The target is a glutaredoxin family protein from Planctomycetota.

Target sequence: MLGFGRSAGRQVEVFSREGCHLCEEVLATLARYRRRHRLEITVHDINSNPVWLENYHDKIPVVRIDGRDRFFGQVDEVLLRRVLDPGS

Starting minibinder: GLSRRQRRDRRRARRMRRIYRRHRRAILRSARRHGLEFLIPLLERLARGEEGTLTPDDADDVEVLETMVEEYVFPELRR

Here is the predicted structure of the unmutated complex.
Amino acid sequence: MLGFGRSAGRQVEVFSREGCHLCEEVLATLARYRRRHRLEITVHDINSNPVWLENYHDKIPVVRIDGRDRFFGQVDEVLLRRVLDPGS
Amino acid sequence: GLSRRQRRDRRRARRMRRIYRRHRRAILRSARRHGLEFLIPLLERLARGEEGTLTPDDADDVEVLETMVEEYVFPELRR
């Protein structure tokens, strides 16, 4: 561990599928916070994994942050800011 | 004993429990509307009085729920 004080980035996963306009909107919203919170955004196609398809087909877009599902269907920016900056 | 932060987290959790027990339907509707359905199990844990078992992650989630309530359900609670 380097003790230089730089915080690690946030791992953001968006569960999506082809043609999902709500998923595109969520990605655009997340992009606005990418630099400030060092978001590392990965997009997953739920059709590529049967567990994801079963769990998420009626919930996409699903936003997982640092391994925890945090938003289904949309991302509210007020709530997103609280999630990205807890205790402030 | 409990740290200052742990005492604060428990007070917030107890406050959220009281609000949730009194306004369950409105809070569940708001959680679903704003994409926070994944936090409904935490609300149910709070309703059962389990705030003593909250992890730091749970406490952060209580703050998200508090924000949702103050912004969208009962703005008069913002103080």

All structures and outcomes here come from computational prediction, and none has been measured in an assay.

Trial 1 makes R33K and M68F in the starting design, the first template. Under this variant, interaction with the target is predicted to be disfavored. Binder R33 hydrogen bonds through its backbone to target Q74, and M68, in helix 4, rests on target L79. Both replacements only graze these partners. Binder V64 picks up L79, but H34, F38 and D57 each lose some packing. The rigid ring may fit less well than flexible methionine, though this trial cannot separate the mutations.

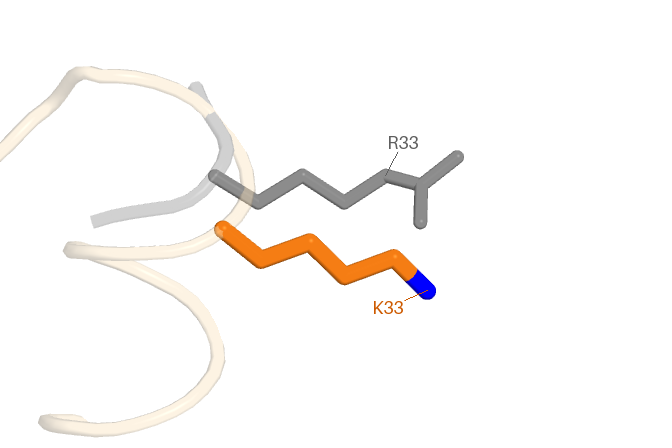
R33K, with no target residue near enough to draw; close-ups show the old side chain in gray, the new in orange and target residues in blue. In every panel, a dashed line is a polar contact in that particular model; some don't hold up in repeat predictions, and the text doesn't count them.

Trial 2 models T67H, which appears to impair binding severely. Binder T67, in helix 4, lies against target L79 and hydrogen bonds to target R82. With histidine there is no reliable placement of the binder, perhaps because the ring is too bulky for a site that suits compact threonine.

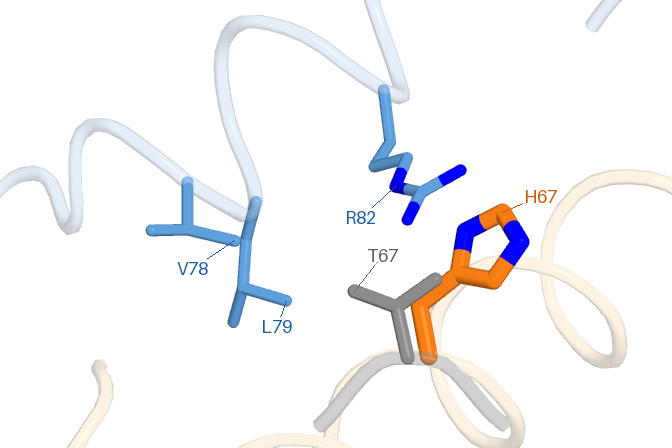
T67H with target V78, L79 and R82.

Trial 3 combines F38D and E63F, and the variant is predicted to bind far more weakly. In the template, binder F38 in helix 3 covers target D69 and R70, while E63 in helix 4 hydrogen bonds to the backbone of target G87. The variant has no dependable bound structure. An acid near D69 could be repelled, and a ring at 63 could crowd the target's tail, so either mutation may be responsible.

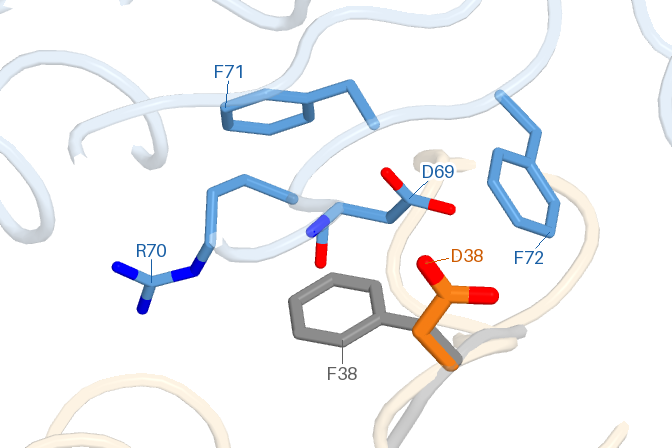
F38D, laid onto the earlier design's pose, with target D69, R70, F71 and F72.

Trial 4 introduces F38Y and Y72D. Interaction is expected to be strongly disfavored, and the binder's position becomes uncertain. Tyrosine adds a hydroxyl to the ring at 38. Aspartate removes the helix 4 tyrosine that hydrogen bonds to target D76 and packs against D76 and L79. Putting an acid beside D76 is a plausible cause, but neither mutation is tested alone.

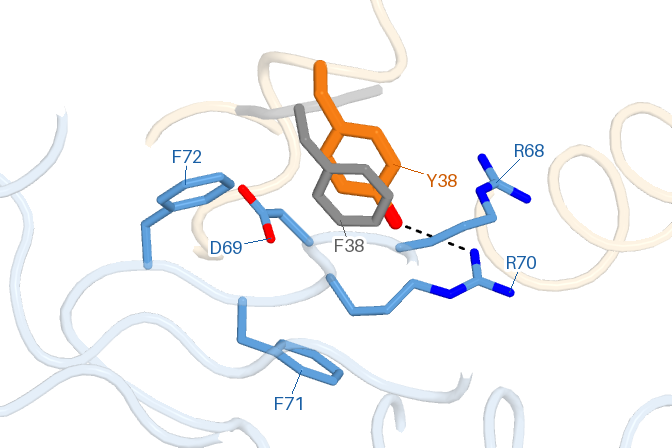
F38Y with target R68, D69, R70, F71 and F72.

Trial 5 models R33K alone, which appears to leave binding essentially unaffected. Binder K33, in helix 2, keeps the hydrogen bond to target Q74, as fits a bond made by the backbone. This points to M68F, alone or in combination, as the problem in trial 1. The template keeps R33.

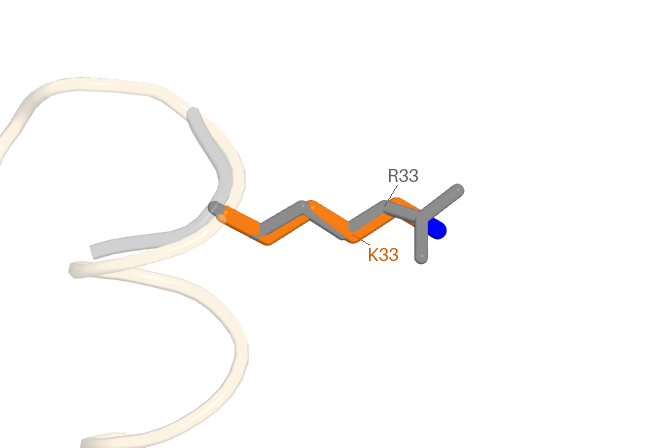
R33K, with no target residue close enough to show.

In trial 6, the I27V variant is predicted to bind about as well as the template. Neither residue at this helix 2 position makes steady contact with the target. Binder H34 slips off target L79 and binder E37 off target F72, apparently at little cost. The mutation is not carried forward.

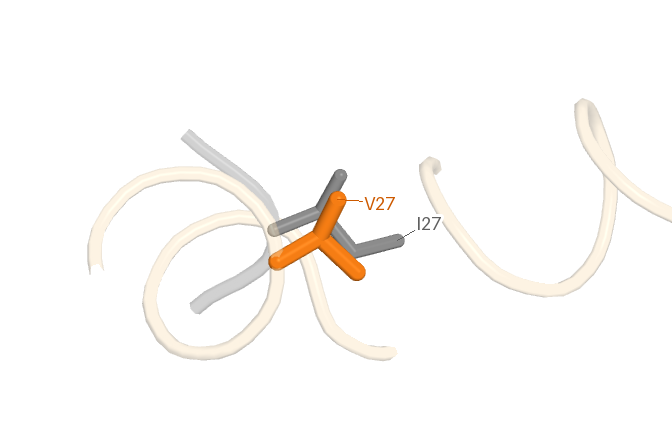
I27V, with no target residue within drawing range.

Under D60Y, in trial 7, interaction is predicted to be heavily disfavored. Binder D60, in helix 4, sits against target P86, and the tyrosine variant finds no convincing way to dock. The large ring may not fit there, and it also takes a negative charge away from an arginine-rich part of the target.

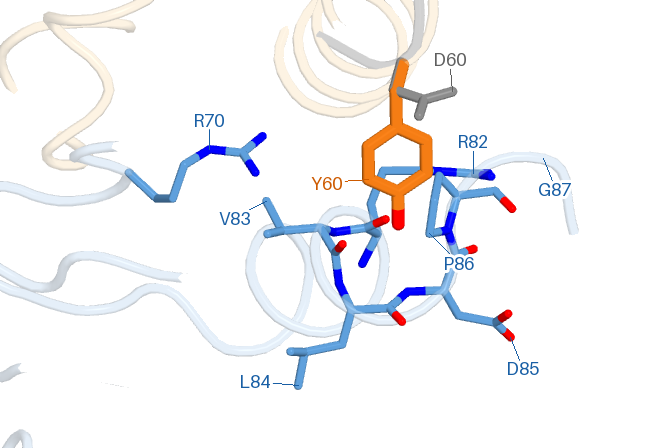
D60Y, superimposed on the earlier design's pose, with target R70, R82, V83, L84, D85, P86 and G87.

Trial 8 models D57N with D61R, and the pair appears to weaken binding greatly. Both aspartates lie in binder helix 4, where D57 forms a salt bridge with target R68 and D61 with target R68 and R70. No trustworthy complex emerges. Neutralizing one acid and reversing the other probably turns attraction to these arginines into repulsion.

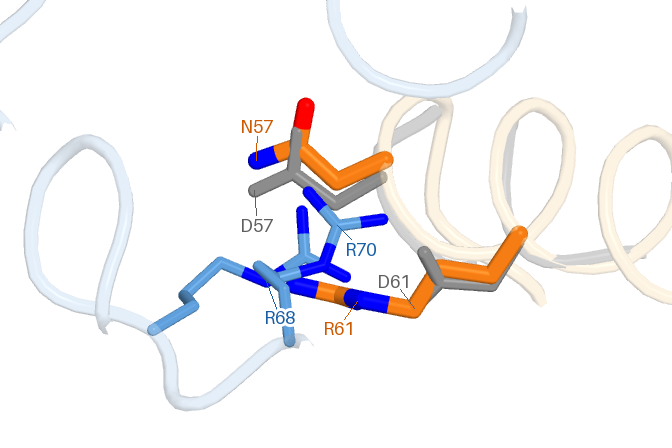
D61R and D57N, placed on the earlier design's pose, with target R68 and R70.

Trial 9 takes D57N by itself, and the variant is predicted to bind more weakly. Binder N57 still leans on target R68 but cannot form the salt bridge, and binder E37 loses its packing on target F72. In this template, nothing seems to make up for the lost charge pair. The drop is smaller than in trial 8, which suggests that D61R adds harm there.

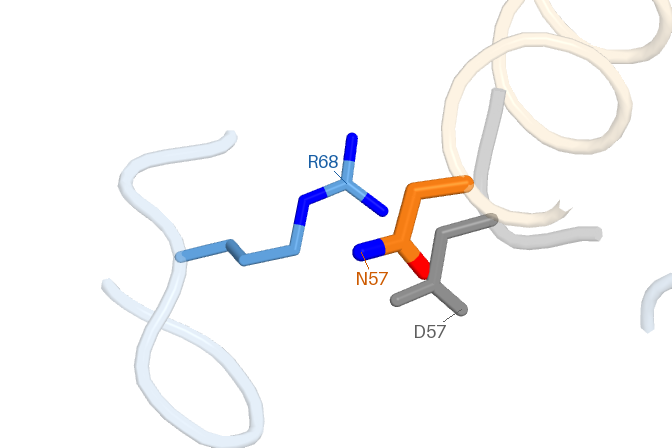
D57N with target R68.

Under E63D, in trial 10, modeled interaction is sharply disfavored. Binder E63 reaches the backbone of target G87, whereas the aspartate variant has no reliable bound position. The shorter side chain may hold its charge in an awkward place, but the contacts do not explain so large an effect.

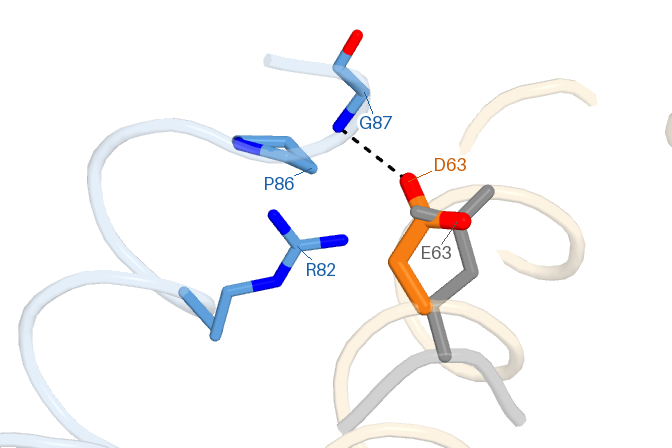
E63D with target R82, P86 and G87.

Trial 11 models D57Y and E63S, which together appear to impair binding badly. Tyrosine gives up the charge that pairs with target R68, and serine is much shorter than the glutamate that reaches target G87. The binder cannot be placed with confidence, and the loss cannot be assigned to either mutation.

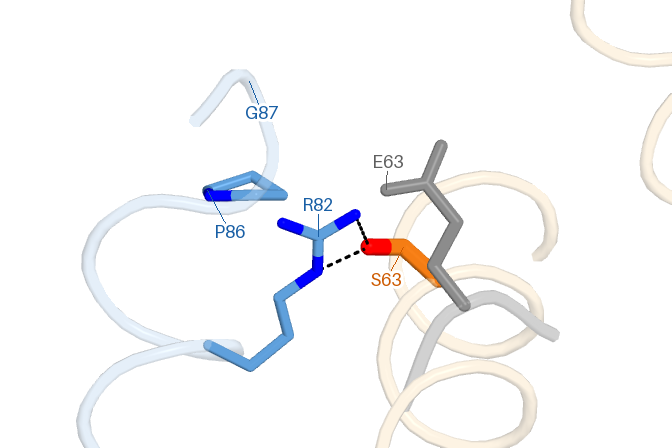
E63S with target R82, P86 and G87.

Trial 12 pairs L36Q with E63G, and the variant is predicted to bind more strongly. Binder Q36, in helix 3, keeps leucine's packing on target F71 and L79 and adds a hydrogen bond to the backbone of target R70. G63 gives up the bond to target G87, showing that it is dispensable here, and only brushes target R82.

The contacts around R82 also change. Binder D60 gains a salt bridge to it, T67 trades its hydrogen bond for packing, and R12 brings a like charge close. Binder H34 leaves target L79. The new backbone bond and the room left by glycine could both contribute. Both mutations enter the template.

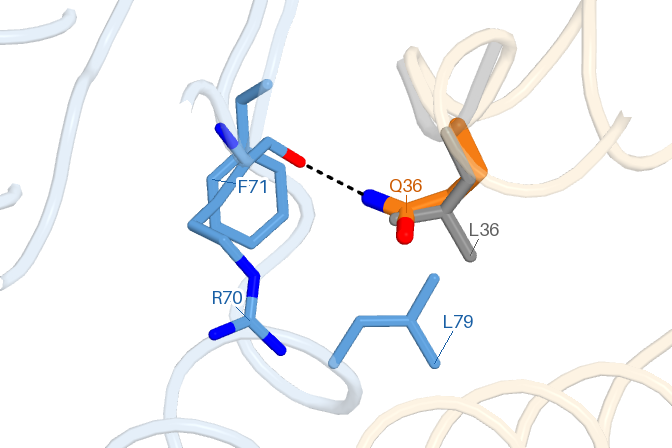
L36Q with target R70, F71 and L79.

Under R5K and D61K, in trial 13, interaction is predicted to be much poorer, with no dependable complex. Binder R5, in helix 1, has no steady target contact, and lysine preserves its charge. D61K is the likelier cause because, like D61R, it puts a positive charge where an acid pairs with target R68 and R70.

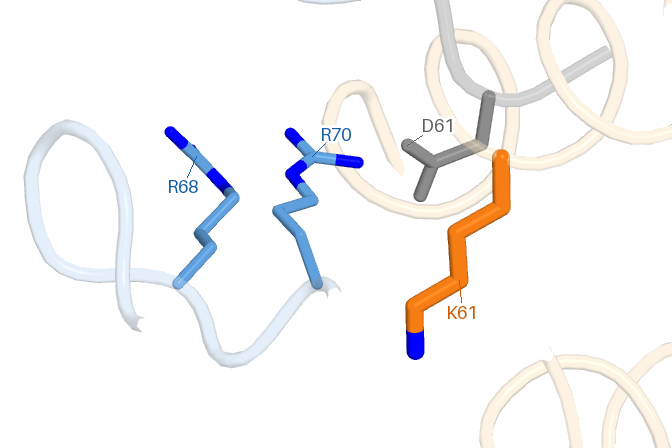
D61K with target R68 and R70.

Trial 14 models E37S with D57N, and the combination appears to enhance binding. Binder E37 packs against target F72, which the smaller serine hardly reaches. N57 loses the salt bridge to target R68 but keeps the packing and adds hydrogen bonds, including through backbone. Binder D60 now forms a salt bridge with R68. Binder H34 gains packing on target D76 and binder Y72 on target V78, while binder V64 leaves target V83.

D57N is unfavorable in trial 9, so context matters. D60 may be taking over the charge pairing, though the part played by E37S is not isolated. Both mutations are carried forward.

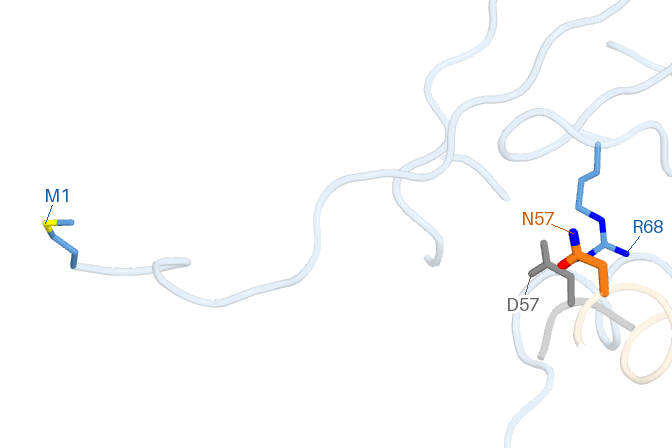
D57N with target M1 and R68.

In trial 15, the F38M variant is computed to bind more strongly. In the current template, binder F38 lies on target D69, R70 and F72. Methionine keeps R70 and F72 and exchanges acidic D69 for aromatic F71, so its flexible, nonpolar chain probably follows this strand better than a ring does. Binder D60 gains a backbone hydrogen bond with target R82, while N57 loses a hydrogen bond to target R68. M38 joins the template.

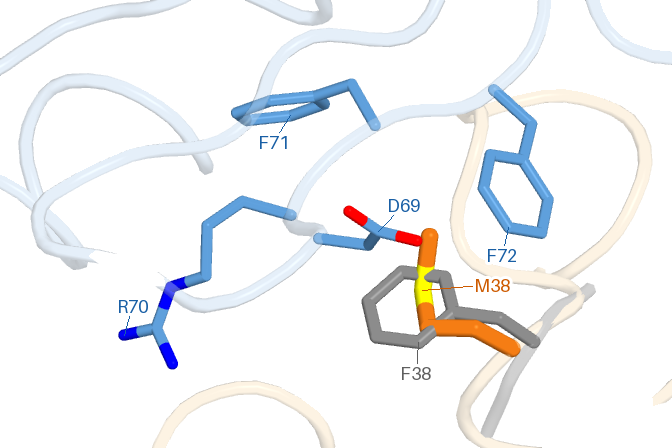
F38M with target D69, R70, F71 and F72.

Under N57R and Y72L, in trial 16, interaction is expected to be disfavored. Binder R57 still packs on target R68 but sets a like charge beside it. Binder L72 stays against target D76 and shifts from target V78 to L79, yet cannot make tyrosine's hydrogen bond to D76. Binder D60 also loses its backbone bond with target R82. Repulsion and the missing hydroxyl are both plausible costs, and the template stands.

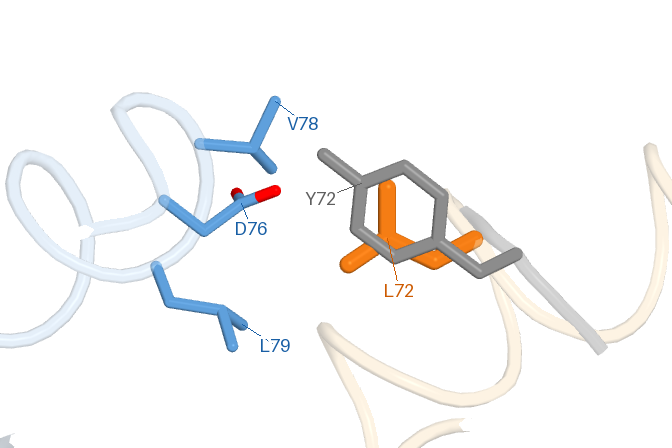
Y72L with target D76, V78 and L79.

Trial 17 models N57F and T67D, which appear to weaken binding markedly. Binder F57 packs on target R68, as asparagine does. D67 gains a salt bridge with target R82 but loses threonine's contact with target L79. R82 in turn loses its packing with binder V64 and its backbone bond with binder D60. The new charge pair may draw R82 away from better partners, although N57F could share the blame.

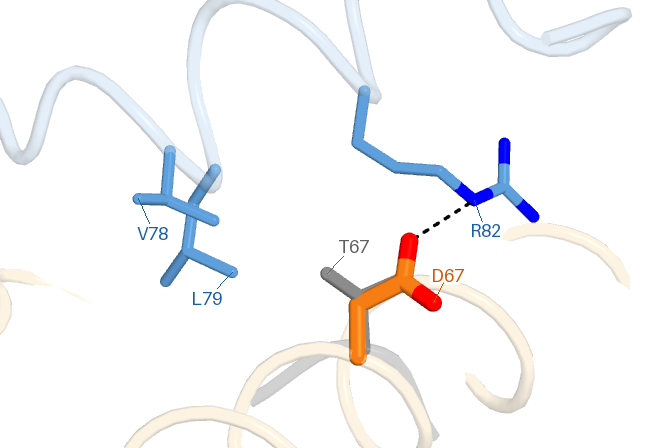
T67D with target V78, L79 and R82.

Trial 18 combines G35D and D60E, and the variant is predicted to bind far more weakly. Binder G35, in a loop, makes a backbone-to-backbone hydrogen bond with target F72, which aspartate scarcely contacts. Neighboring interactions go too: binder R33 with target Q74, H34's packing on target D76, and Q36's bond to target R70. The loop may need a conformation that glycine adopts most easily.

Binder E60 keeps its charge but rests on target P86, losing the salt bridges to target R68, R70 and R82 and the backbone bond with R82. New hydrogen bonds from binder G63 and T67 to R82 do not compensate. Both sites are disrupted, so neither mutation can be singled out.

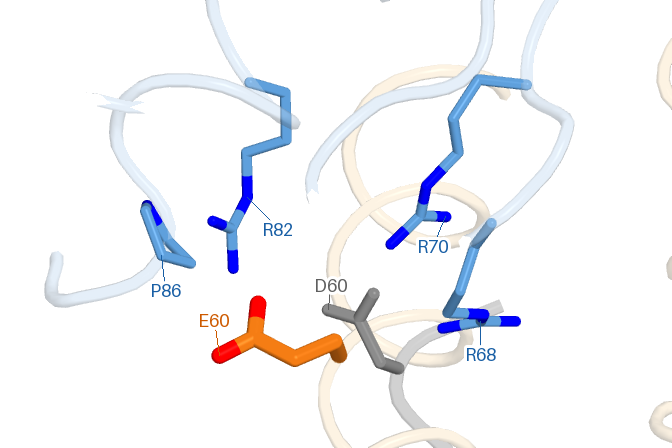
D60E with target R68, R70, R82 and P86.

Under E71F, in trial 19, predicted interaction is about unchanged. Glutamate and phenylalanine at this helix 4 position both rest on target V78, suggesting that the contact tolerates quite different side chains. The template keeps E71.

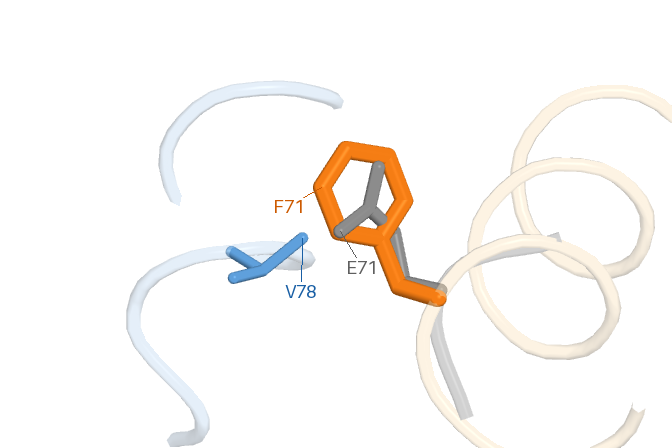
E71F with target V78.

The best design is the template from trial 15, carrying L36Q, E37S, F38M, D57N and E63G. It is predicted to bind far better than the starting design, with a confidently modeled interface.

Final sequence: GLSRRQRRDRRRARRMRRIYRRHRRAILRSARRHGQSMLIPLLERLARGEEGTLTPNDADDVGVLETMVEEYVFPELRR

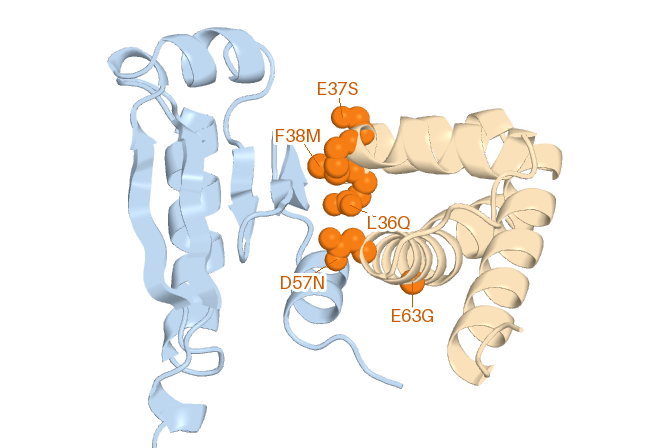
The final complex, with the target in pale blue, the binder in pale orange and side chains that differ from the start as orange spheres.

The predictions favor a binder that meets target R68, R70 and R82 with short acids, D60 and D61. Nearby, neutral asparagine works at 57 in a design where D60 also pairs with R68. Along the target strand from R70 to F72, they favor glycine at 35 for backbone pairing, a glutamine at 36 that can bond to the backbone, and flexible, nonpolar methionine at 38. Against target L79 and R82, the best design uses compact V64 and T67 alongside M68, while binder H34 and Y72 supply hydrogen bonds to target D76. Serine at 37 and glycine at 63 are favored only as parts of paired mutations.

The predictions argue against extra bulk at binder positions 60 and 67, and against aspartate in place of glutamate at 63. Variants with a positive charge at 57 or 61, a ring at 68, or no tyrosine at 72 also fare poorly, though each carries another mutation. Positions 27, 33 and 71 tolerate the replacements tried, with no predicted gain.